Client: The target is a GDSL-like protein from Lactobacillus.

Target sequence: MKKIVLFGDSLFNGFRHHRDTDLITTALQEKLGKNAQVKNFSKSGATTVEGLDFLTQIPQDTDLVLIEYGTNDSSIVGISSQNYEKNLEQMIRFCAPSKVILVGPWQDKNGNEYTIPDHLAQNRKIVDKLAHKYHLPQIDLLTMRTGEKNVDKLYQADNLHLTDYGNQKLVELLYHAIKKELEI

Starting binder: GVEELEAEFLQAIADGASVDELMDLFIALMKEINKLPNEEIKKYMRQVRKGLKEQLEEKKDDPDIAAFIKRRIGMLNSYPDGDDEIDPEYEYYY

Here is the predicted structure of the unmutated complex.
């Protein structure tokens, strides 16, 4: 039985209708069945600054950690990309020898008052850079958009968080990557 | 520095400055905070959020300024300043 940890922000907490849910964790657990145990140590609203404080919650016998930070780091109340890179690299190193999948920051729909599109793009490039440096698989969340004729179906009214439909797409991406990395 | 910008920002709220001016000051303040070391970022973001909550009590009769304040508090919800029950009037940007 493989032990899997979700370590991210509101996207991994299935944030909808102004509250966290267990929707992502529950759906992954159902799809993986008895071959894996999924636990979620994500913090909604968190940047990598707060994320570093939560690293010690990850059990030492974890087989795979999915790291999903950067959307809040890329907001008007976020952090510099230089600090984001340093913090994310510390997370990657902390998780060794567990396997790691890096999940890049999401993208807003046509702007909002919070996330900065150019900052999201810059930090997405940092995820790609670190994935190559450490030879890690990565998930580009933008692939959820490229498969959609109408991206509105993915987004709640805040132009950032996922609808029930969007959460189903996220679960499929995570499930596929987990099965591939763990060969289960 | 951050202290001077924070004081200027909070004073502008107290003085009833326009929302556009308040937004410019907020962005300038955030830019100074966002490049600091991690522990200083946490310290100042908590301090700003607390100051905004205090100003809201004084400005809740000005709907434009109150809405501005509520939205900034919501953006800073990851930096709680104690027993931090999230009021549903604040928007969330998680």
């Amino acid at each position: 039985m493989k032990k899997i940890v979700l370590f991210g922000d509101s996207l991994f907490n299935g944030f909808r209708h102004h509250r966290d849910t267990d929707l992502i964790t529950t759906a992954l657990q159902e799809k993986l069945g008895k071959n894996a145990q999924v636990k979620n140590f994500s913090k909604s609203g968190a940047t990598t600054v707060e994320g570093l404080d939560f690293l010690t919650q990850i059990p030492q016998d974890t087989d795979l950690v999915l790291i999903e930070y950067g959307t809040n780091d890329s907001s008007i109340v976020g952090i510099s990309s230089q600090n984001y890179e340093k913090n994310l690299e510390q997370m990657i190193r902390f998780c060794a020898p567990s396997k790691v999948i890096l999940v890049g920051p999401w993208q807003d729909k046509n702007g909002n008052e919070y996330t900065i599109p150019d900052h999201l793009a810059q930090n997405r490039k940092i995820v790609d850079k670190l994935a190559h440096k450490y030879h890690l698989p990565q998930i580009d969340l933008l692939t959820m958009r490229t498969g959609e004729k109408n991206v509105d179906k993915l987004y709640q009214a805040d132009n950032l968080h996922l609808t029930d439909y969007g959460n189903q797409k996220l679960v499929e991406l995570l499930y596929h990557a987990i099965k591939k990395e763990l060969e289960i | 520095g951050v202290e001077e910008l924070e004081a200027e920002f909070l004073q502008a709220i107290a003085d009833g400055a326009s929302v556009d001016e308040l937004m410019d000051l907020f962005i300038a303040l955030m830019k100074e905070i966002n490049k600091l070391p991690n522990e200083e970022i946490k310290k100042y973001m908590r301090q700003v959020r607390k100051g905004l909550k205090e100003q809201l009590e004084e400005k809740k009769d000005d709907p434009d300024i109150a809405a501005f304040i509520k939205r900034r508090i919501g953006m800073l919800n990851s930096y709680p300043d104690g027993d931090d029950e999230i009021d549903p009037e604040y928007e969330y940007y998680y």

Consultant: Every structure and binding outcome here is predicted, and none is measured.

Client: I'm considering ordering I41N+S78I. Does it bind better or worse than the starting design?

Consultant: Neither; predicted binding is about the same. In binder helix 3, Asn41 largely gives up isoleucine's contact with target Ile79. Loop residue 78 trades hydrogen bonds to target Gly45 and Glu50 for packing there and against Lys43 and Ala46. The starting binder remains the working design.

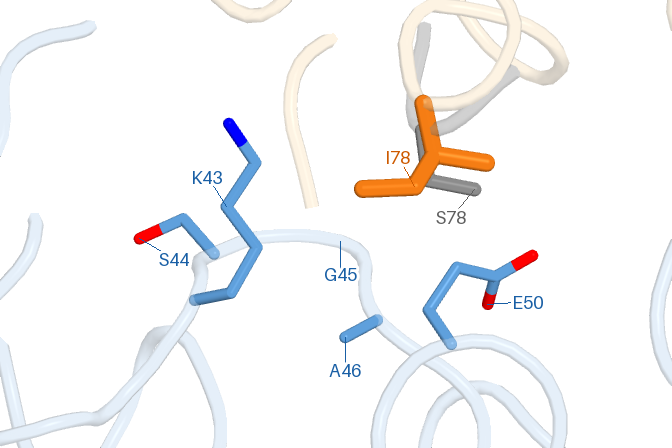
S78I, with the old side chain gray, the new one orange, and target residues including Gly45 and Glu50 blue. The close-ups each come from a single predicted structure, whose polar contacts are dashed; the text goes by what most predictions agree on, which may be fewer bonds.

Client: Up, down or flat: how does L76A+Y92I affect binding?

Consultant: Sharply down, in the prediction. Ala76 in binder helix 4 no longer reaches target Val77, and Ile92 in the tail loses tyrosine's contact with target His18. Packing against target Ile76 and Ile79 also thins, so lost hydrophobic coverage is a plausible cause.

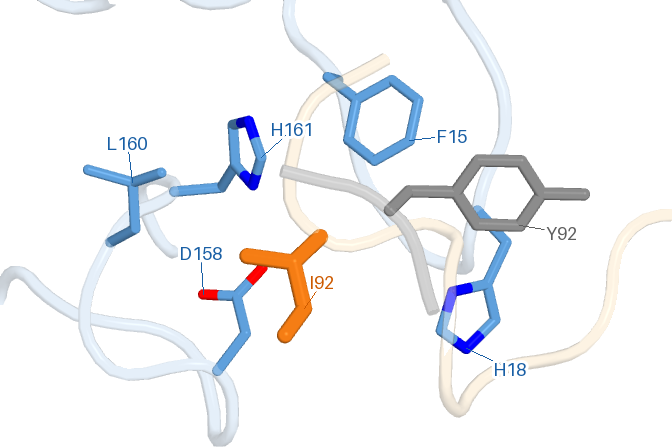
Y92I beside target His18, Asp158 and His161.

Client: Does N34Q+S78A give the target a stronger partner?

Consultant: No, a predicted equivalent. Gln34, at the end of binder helix 2, keeps its contacts with target Ile79 and Ser80 and adds a backbone hydrogen bond to Asn83. Binder Ala78 loses serine's hydrogen bonds, suggesting they are dispensable here.

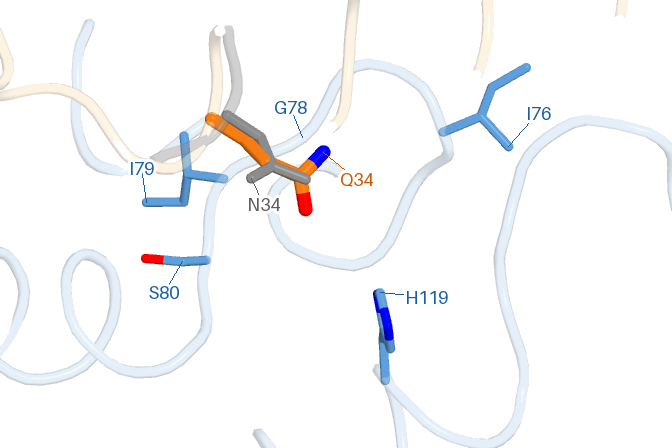
N34Q near target Gly78, Ile79 and Ser80.

Client: Would M30F+K42E bind better or worse?

Consultant: Far worse, with no reliable binding arrangement predicted. Binder Met30 normally rests on target Ile76 and Val77, while binder Lys42 forms a salt bridge with target Asp53. Phenylalanine may fit poorly and glutamate may repel the aspartate, but the effects can't be separated.

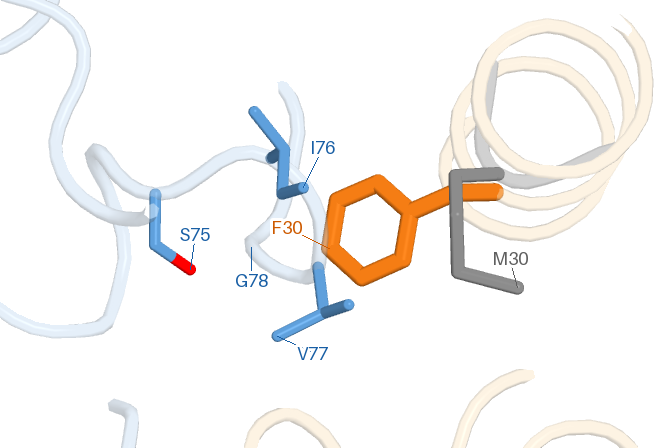
M30F, overlaid on the earlier design's pose, with target Ile76 and Val77.

Client: Is binding up, down or flat with K35P+R71K?

Consultant: Up, as modelled, so this becomes the working design. Binder Lys35 only grazes the target, whereas Pro35 makes a backbone hydrogen bond to target Asn83. Proline may steady the loop between helices 2 and 3. Binder Lys71 preserves the salt bridge to target Glu113, and binder Tyr79 gains a hydrogen bond to target Glu50. Neither mutation can take sole credit.

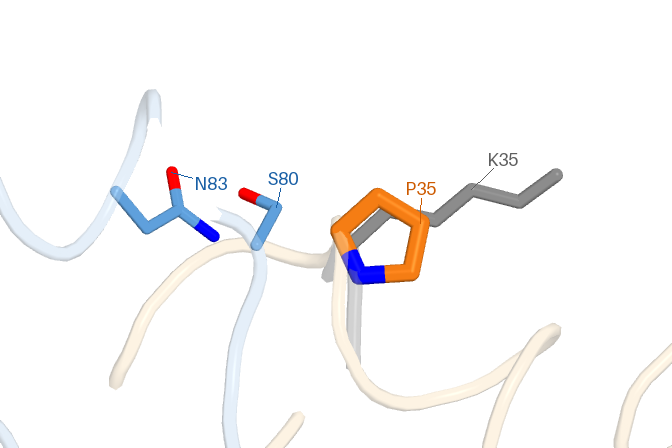
K35P beside target Ser80 and Asn83.

Client: Does I41Q+Y94T make a stronger partner than that?

Consultant: No, an equivalent one is predicted, and it isn't kept. Binder Gln41 still touches target Ile79 and adds a hydrogen bond to the Gly78 backbone. Terminal Thr94 adds a backbone bond to target His161. Binder Ser78 and Tyr79 lose their bonds to target Glu50, perhaps offsetting those gains.

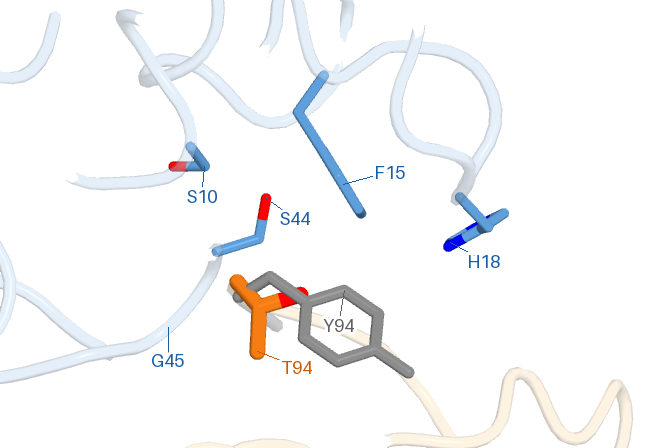
Y94T with target Ser10, Ser44 and Gly45.

Client: If I order N34Q+E91V, should I expect better or worse binding?

Consultant: Better; predicted binding improves, and both mutations join the working design. The longer Gln34 hydrogen-bonds to the backbone of target Ile76 and lies against Gly78. Binder Val91 exchanges a backbone bond to target His18 for hydrophobic contact with Phe15, while binder Pro88 settles against that histidine. N34Q brings no net gain in its earlier pairing, so its value may depend on context.

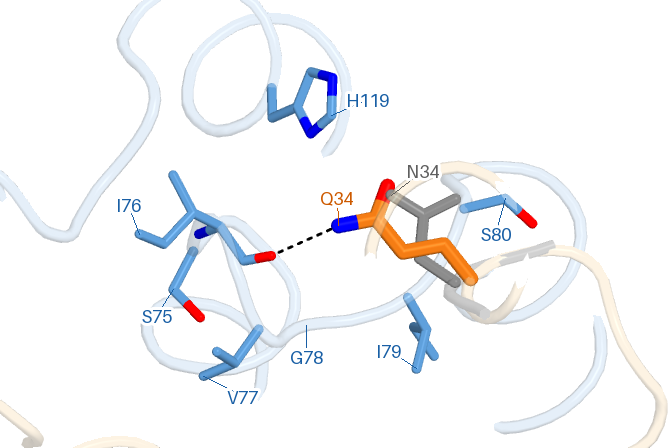
N34Q with target Ile76, Gly78, Ile79 and Ser80.

Client: Up, down or flat for N38K+Y94L?

Consultant: Far down; the prediction finds no dependable placement. In the working design, binder Asn38 touches target Val49 and hydrogen-bonds to Asn87. Binder Tyr94 now nestles among target Leu11, Thr71, Trp106, Thr115 and Leu160, bonding to the Asp108 backbone. Leucine lacks the ring and hydroxyl for that role, though Lys38 may also be responsible.

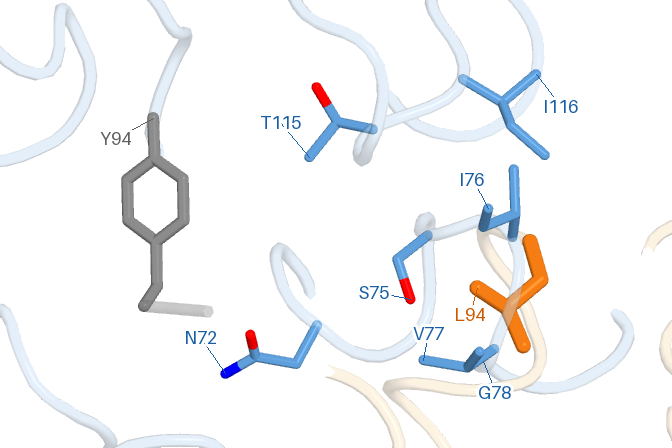
Y94L, overlaid on the earlier design's pose, with target Asn72, Ile76 and Thr115.

Client: Is M30S+Y92V a stronger partner?

Consultant: No, a much weaker one by prediction. Small, polar Ser30 scarcely reaches target Ile76 and Val77, which methionine covers. Binder Val92 loses tyrosine's hydrogen bond to target Glu113 and its packing against Glu113 and Tyr114. Both replacements seem too short.

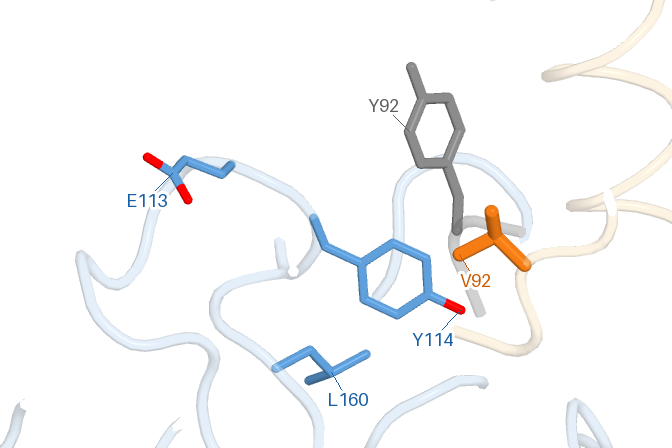
Y92V near target Glu113, Tyr114 and Leu160.

Client: Does M30F+P88V bind better or worse?

Consultant: Worse; computed binding drops steeply, and the binder shifts. Its Phe30 touches target Val77 but not Ile76, and its Val88 loses proline's contact with target His18. Both Phe30 variants fare badly, hinting that flexible methionine fits better than a rigid ring, although each carries another mutation.

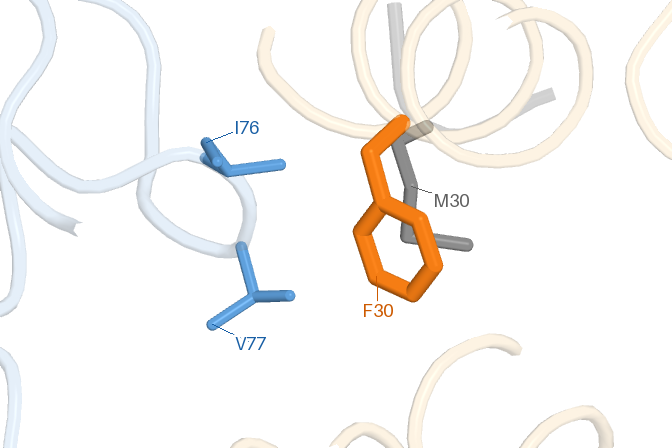
M30F beside target Ile76 and Val77.

Client: Which way does N38L+M75N move binding?

Consultant: Steeply down, with no trustworthy complex predicted. Binder Leu38 cannot make asparagine's side-chain hydrogen bond to target Asn87. In helix 4, polar Asn75 replaces a methionine that covers target Ile76, Val77 and Tyr114. Either change could undermine the interface.

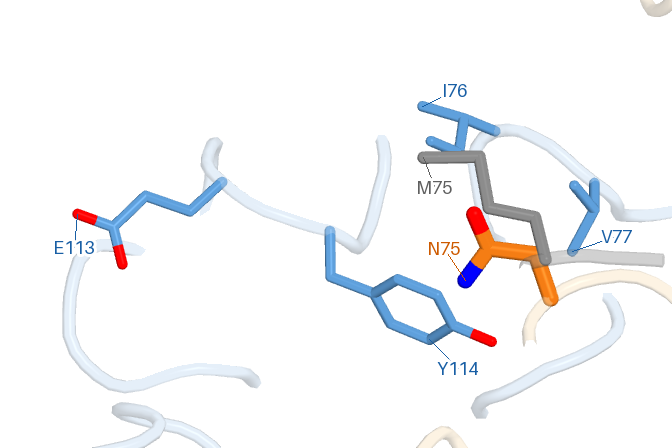
M75N with target Ile76, Val77 and Tyr114.

Client: Would Y93R+Y94Q give the target a stronger partner?

Consultant: No, a weaker one, as modelled. Binder Arg93 still touches target Gly45 and His161 but loses the backbone bond to that histidine. Binder Gln94 makes no lasting contact, leaving the pocket around target Trp106 without its tyrosine. That probably loosens the tail.

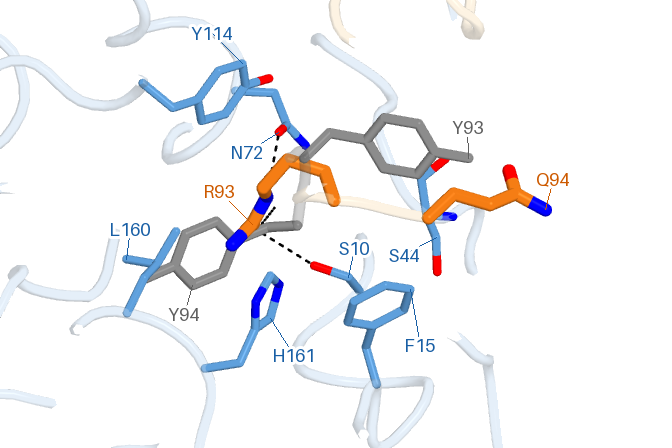
Y93R+Y94Q, with the old binder overlaid on the new pose, near target Ser10, Tyr114 and His161.

Client: I'm weighing Q34N+Y79W. Better or worse?

Consultant: Much worse in predicted binding. The shorter Asn34 loses the hydrogen bond to target Ile76 and the contact with Gly78. Binder Trp79 lies against target Val49 and Glu50 but loses the bonds to Glu50 and the Val77 backbone. Extra bulk apparently doesn't replace well-placed polar groups.

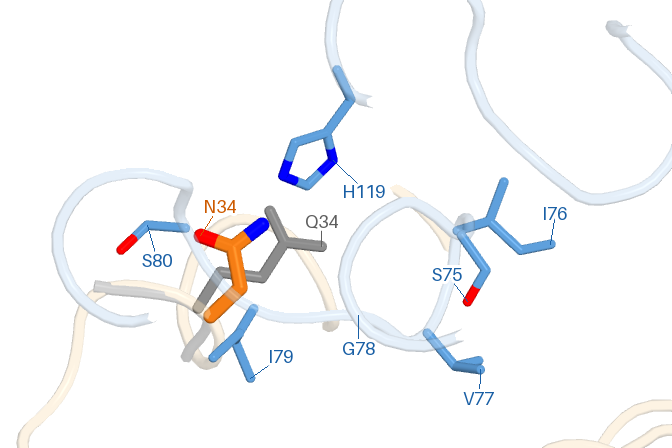
Q34N near target Ile76, Gly78 and Ile79.

Client: Up, down or flat with Y79K+Y93F?

Consultant: Down, by prediction. Binder Lys79 gains a salt bridge to target Glu50 but gives up the bond to the Val77 backbone. Binder Phe93 rests on target Tyr114 instead of Ser44, Gly45 and His161. Both mutations remove a tyrosine hydroxyl, which may matter.

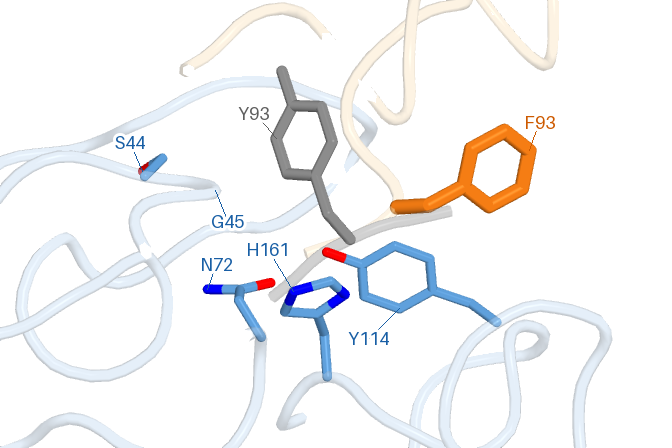
Y93F with target Ser44, Gly45, Tyr114 and His161.

Client: Does M23I+I41V make a stronger partner?

Consultant: No, it's expected to be weaker. Binder Ile23 loses methionine's marginal contact with target Ile76, and the smaller Val41 only skims target Ile79. Binder Tyr94 also loses backbone bonds to target Ser10 and Gly45, a distant change that the local contacts don't explain.

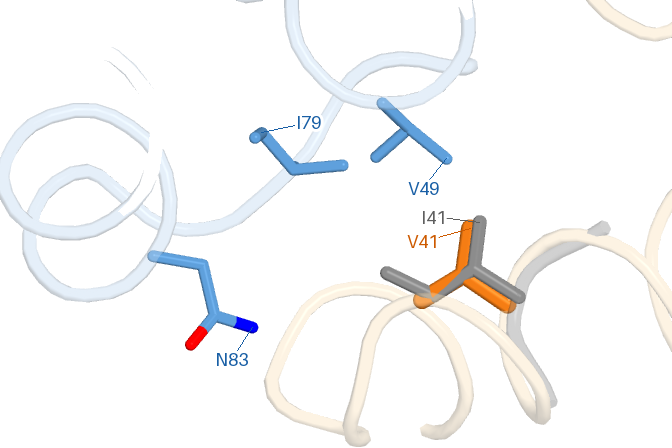
I41V beside target Val49, Ile79 and Asn83.

Client: Would Q34Y+L76W bind better or worse?

Consultant: Far worse, according to the prediction. Binder Tyr34 adds contacts with target Ser75 and His119, and binder Trp76 still meets target Val77. However, binder Ser78 and Tyr79 lose their hydrogen bonds to target Glu50, and Tyr79 its bond to target Val77. The larger rings may displace that binder loop.

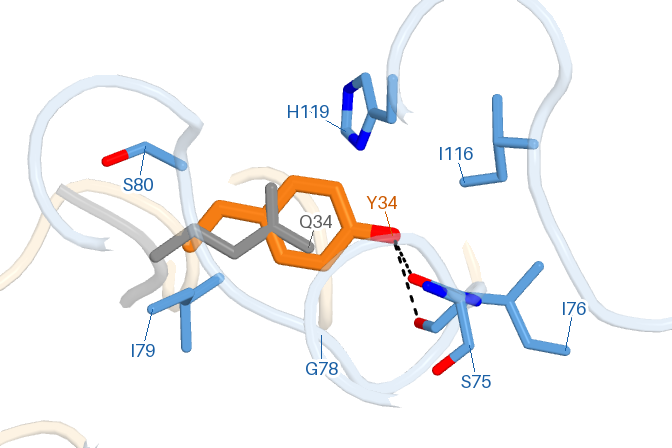
Q34Y with target Ser75, Ile76, Ile79 and His119.

Client: Which design comes out best overall?

Consultant: The working design carrying N34Q+K35P+R71K+E91V. Its interface is confidently modelled, and it is predicted to bind far better than the start.

Its sequence: GVEELEAEFLQAIADGASVDELMDLFIALMKEIQPLPNEEIKKYMRQVRKGLKEQLEEKKDDPDIAAFIKKRIGMLNSYPDGDDEIDPEYVYYY

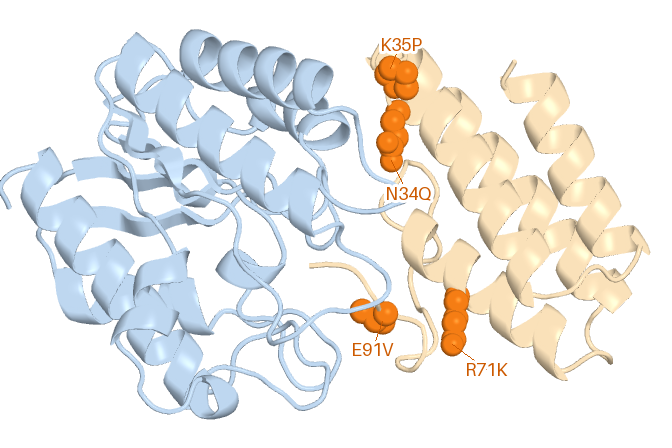
The final complex, with the target pale blue, the binder pale orange, and side chains that differ from the start as orange spheres.

Client: What does this target want from a binder?

Consultant: The predictions favor hydrophobic cover over target Ile76, Val77 and Ile79, supplied by binder Phe26, Met30, Ile41, Met45, Met75 and Leu76. Around that patch, they favor side chains able to hydrogen-bond to the target backbone, as binder Gln34 and Tyr79 do, along with proline at binder position 35. Binder Asn38 and Lys42 provide a polar partner for target Asn87 and a positive charge for Asp53.

In the binder's tail, they favor nonpolar Pro88 and Val91 against target His18 and Phe15, followed by tyrosines at 92 to 94, the last filling the pocket by target Trp106.

They argue against shortening binder residues 30, 75 or 76, reversing the charge at 42, or adding bulky rings at 30, 34 or 76. Because the mutations come in pairs, each single-position preference remains an inference.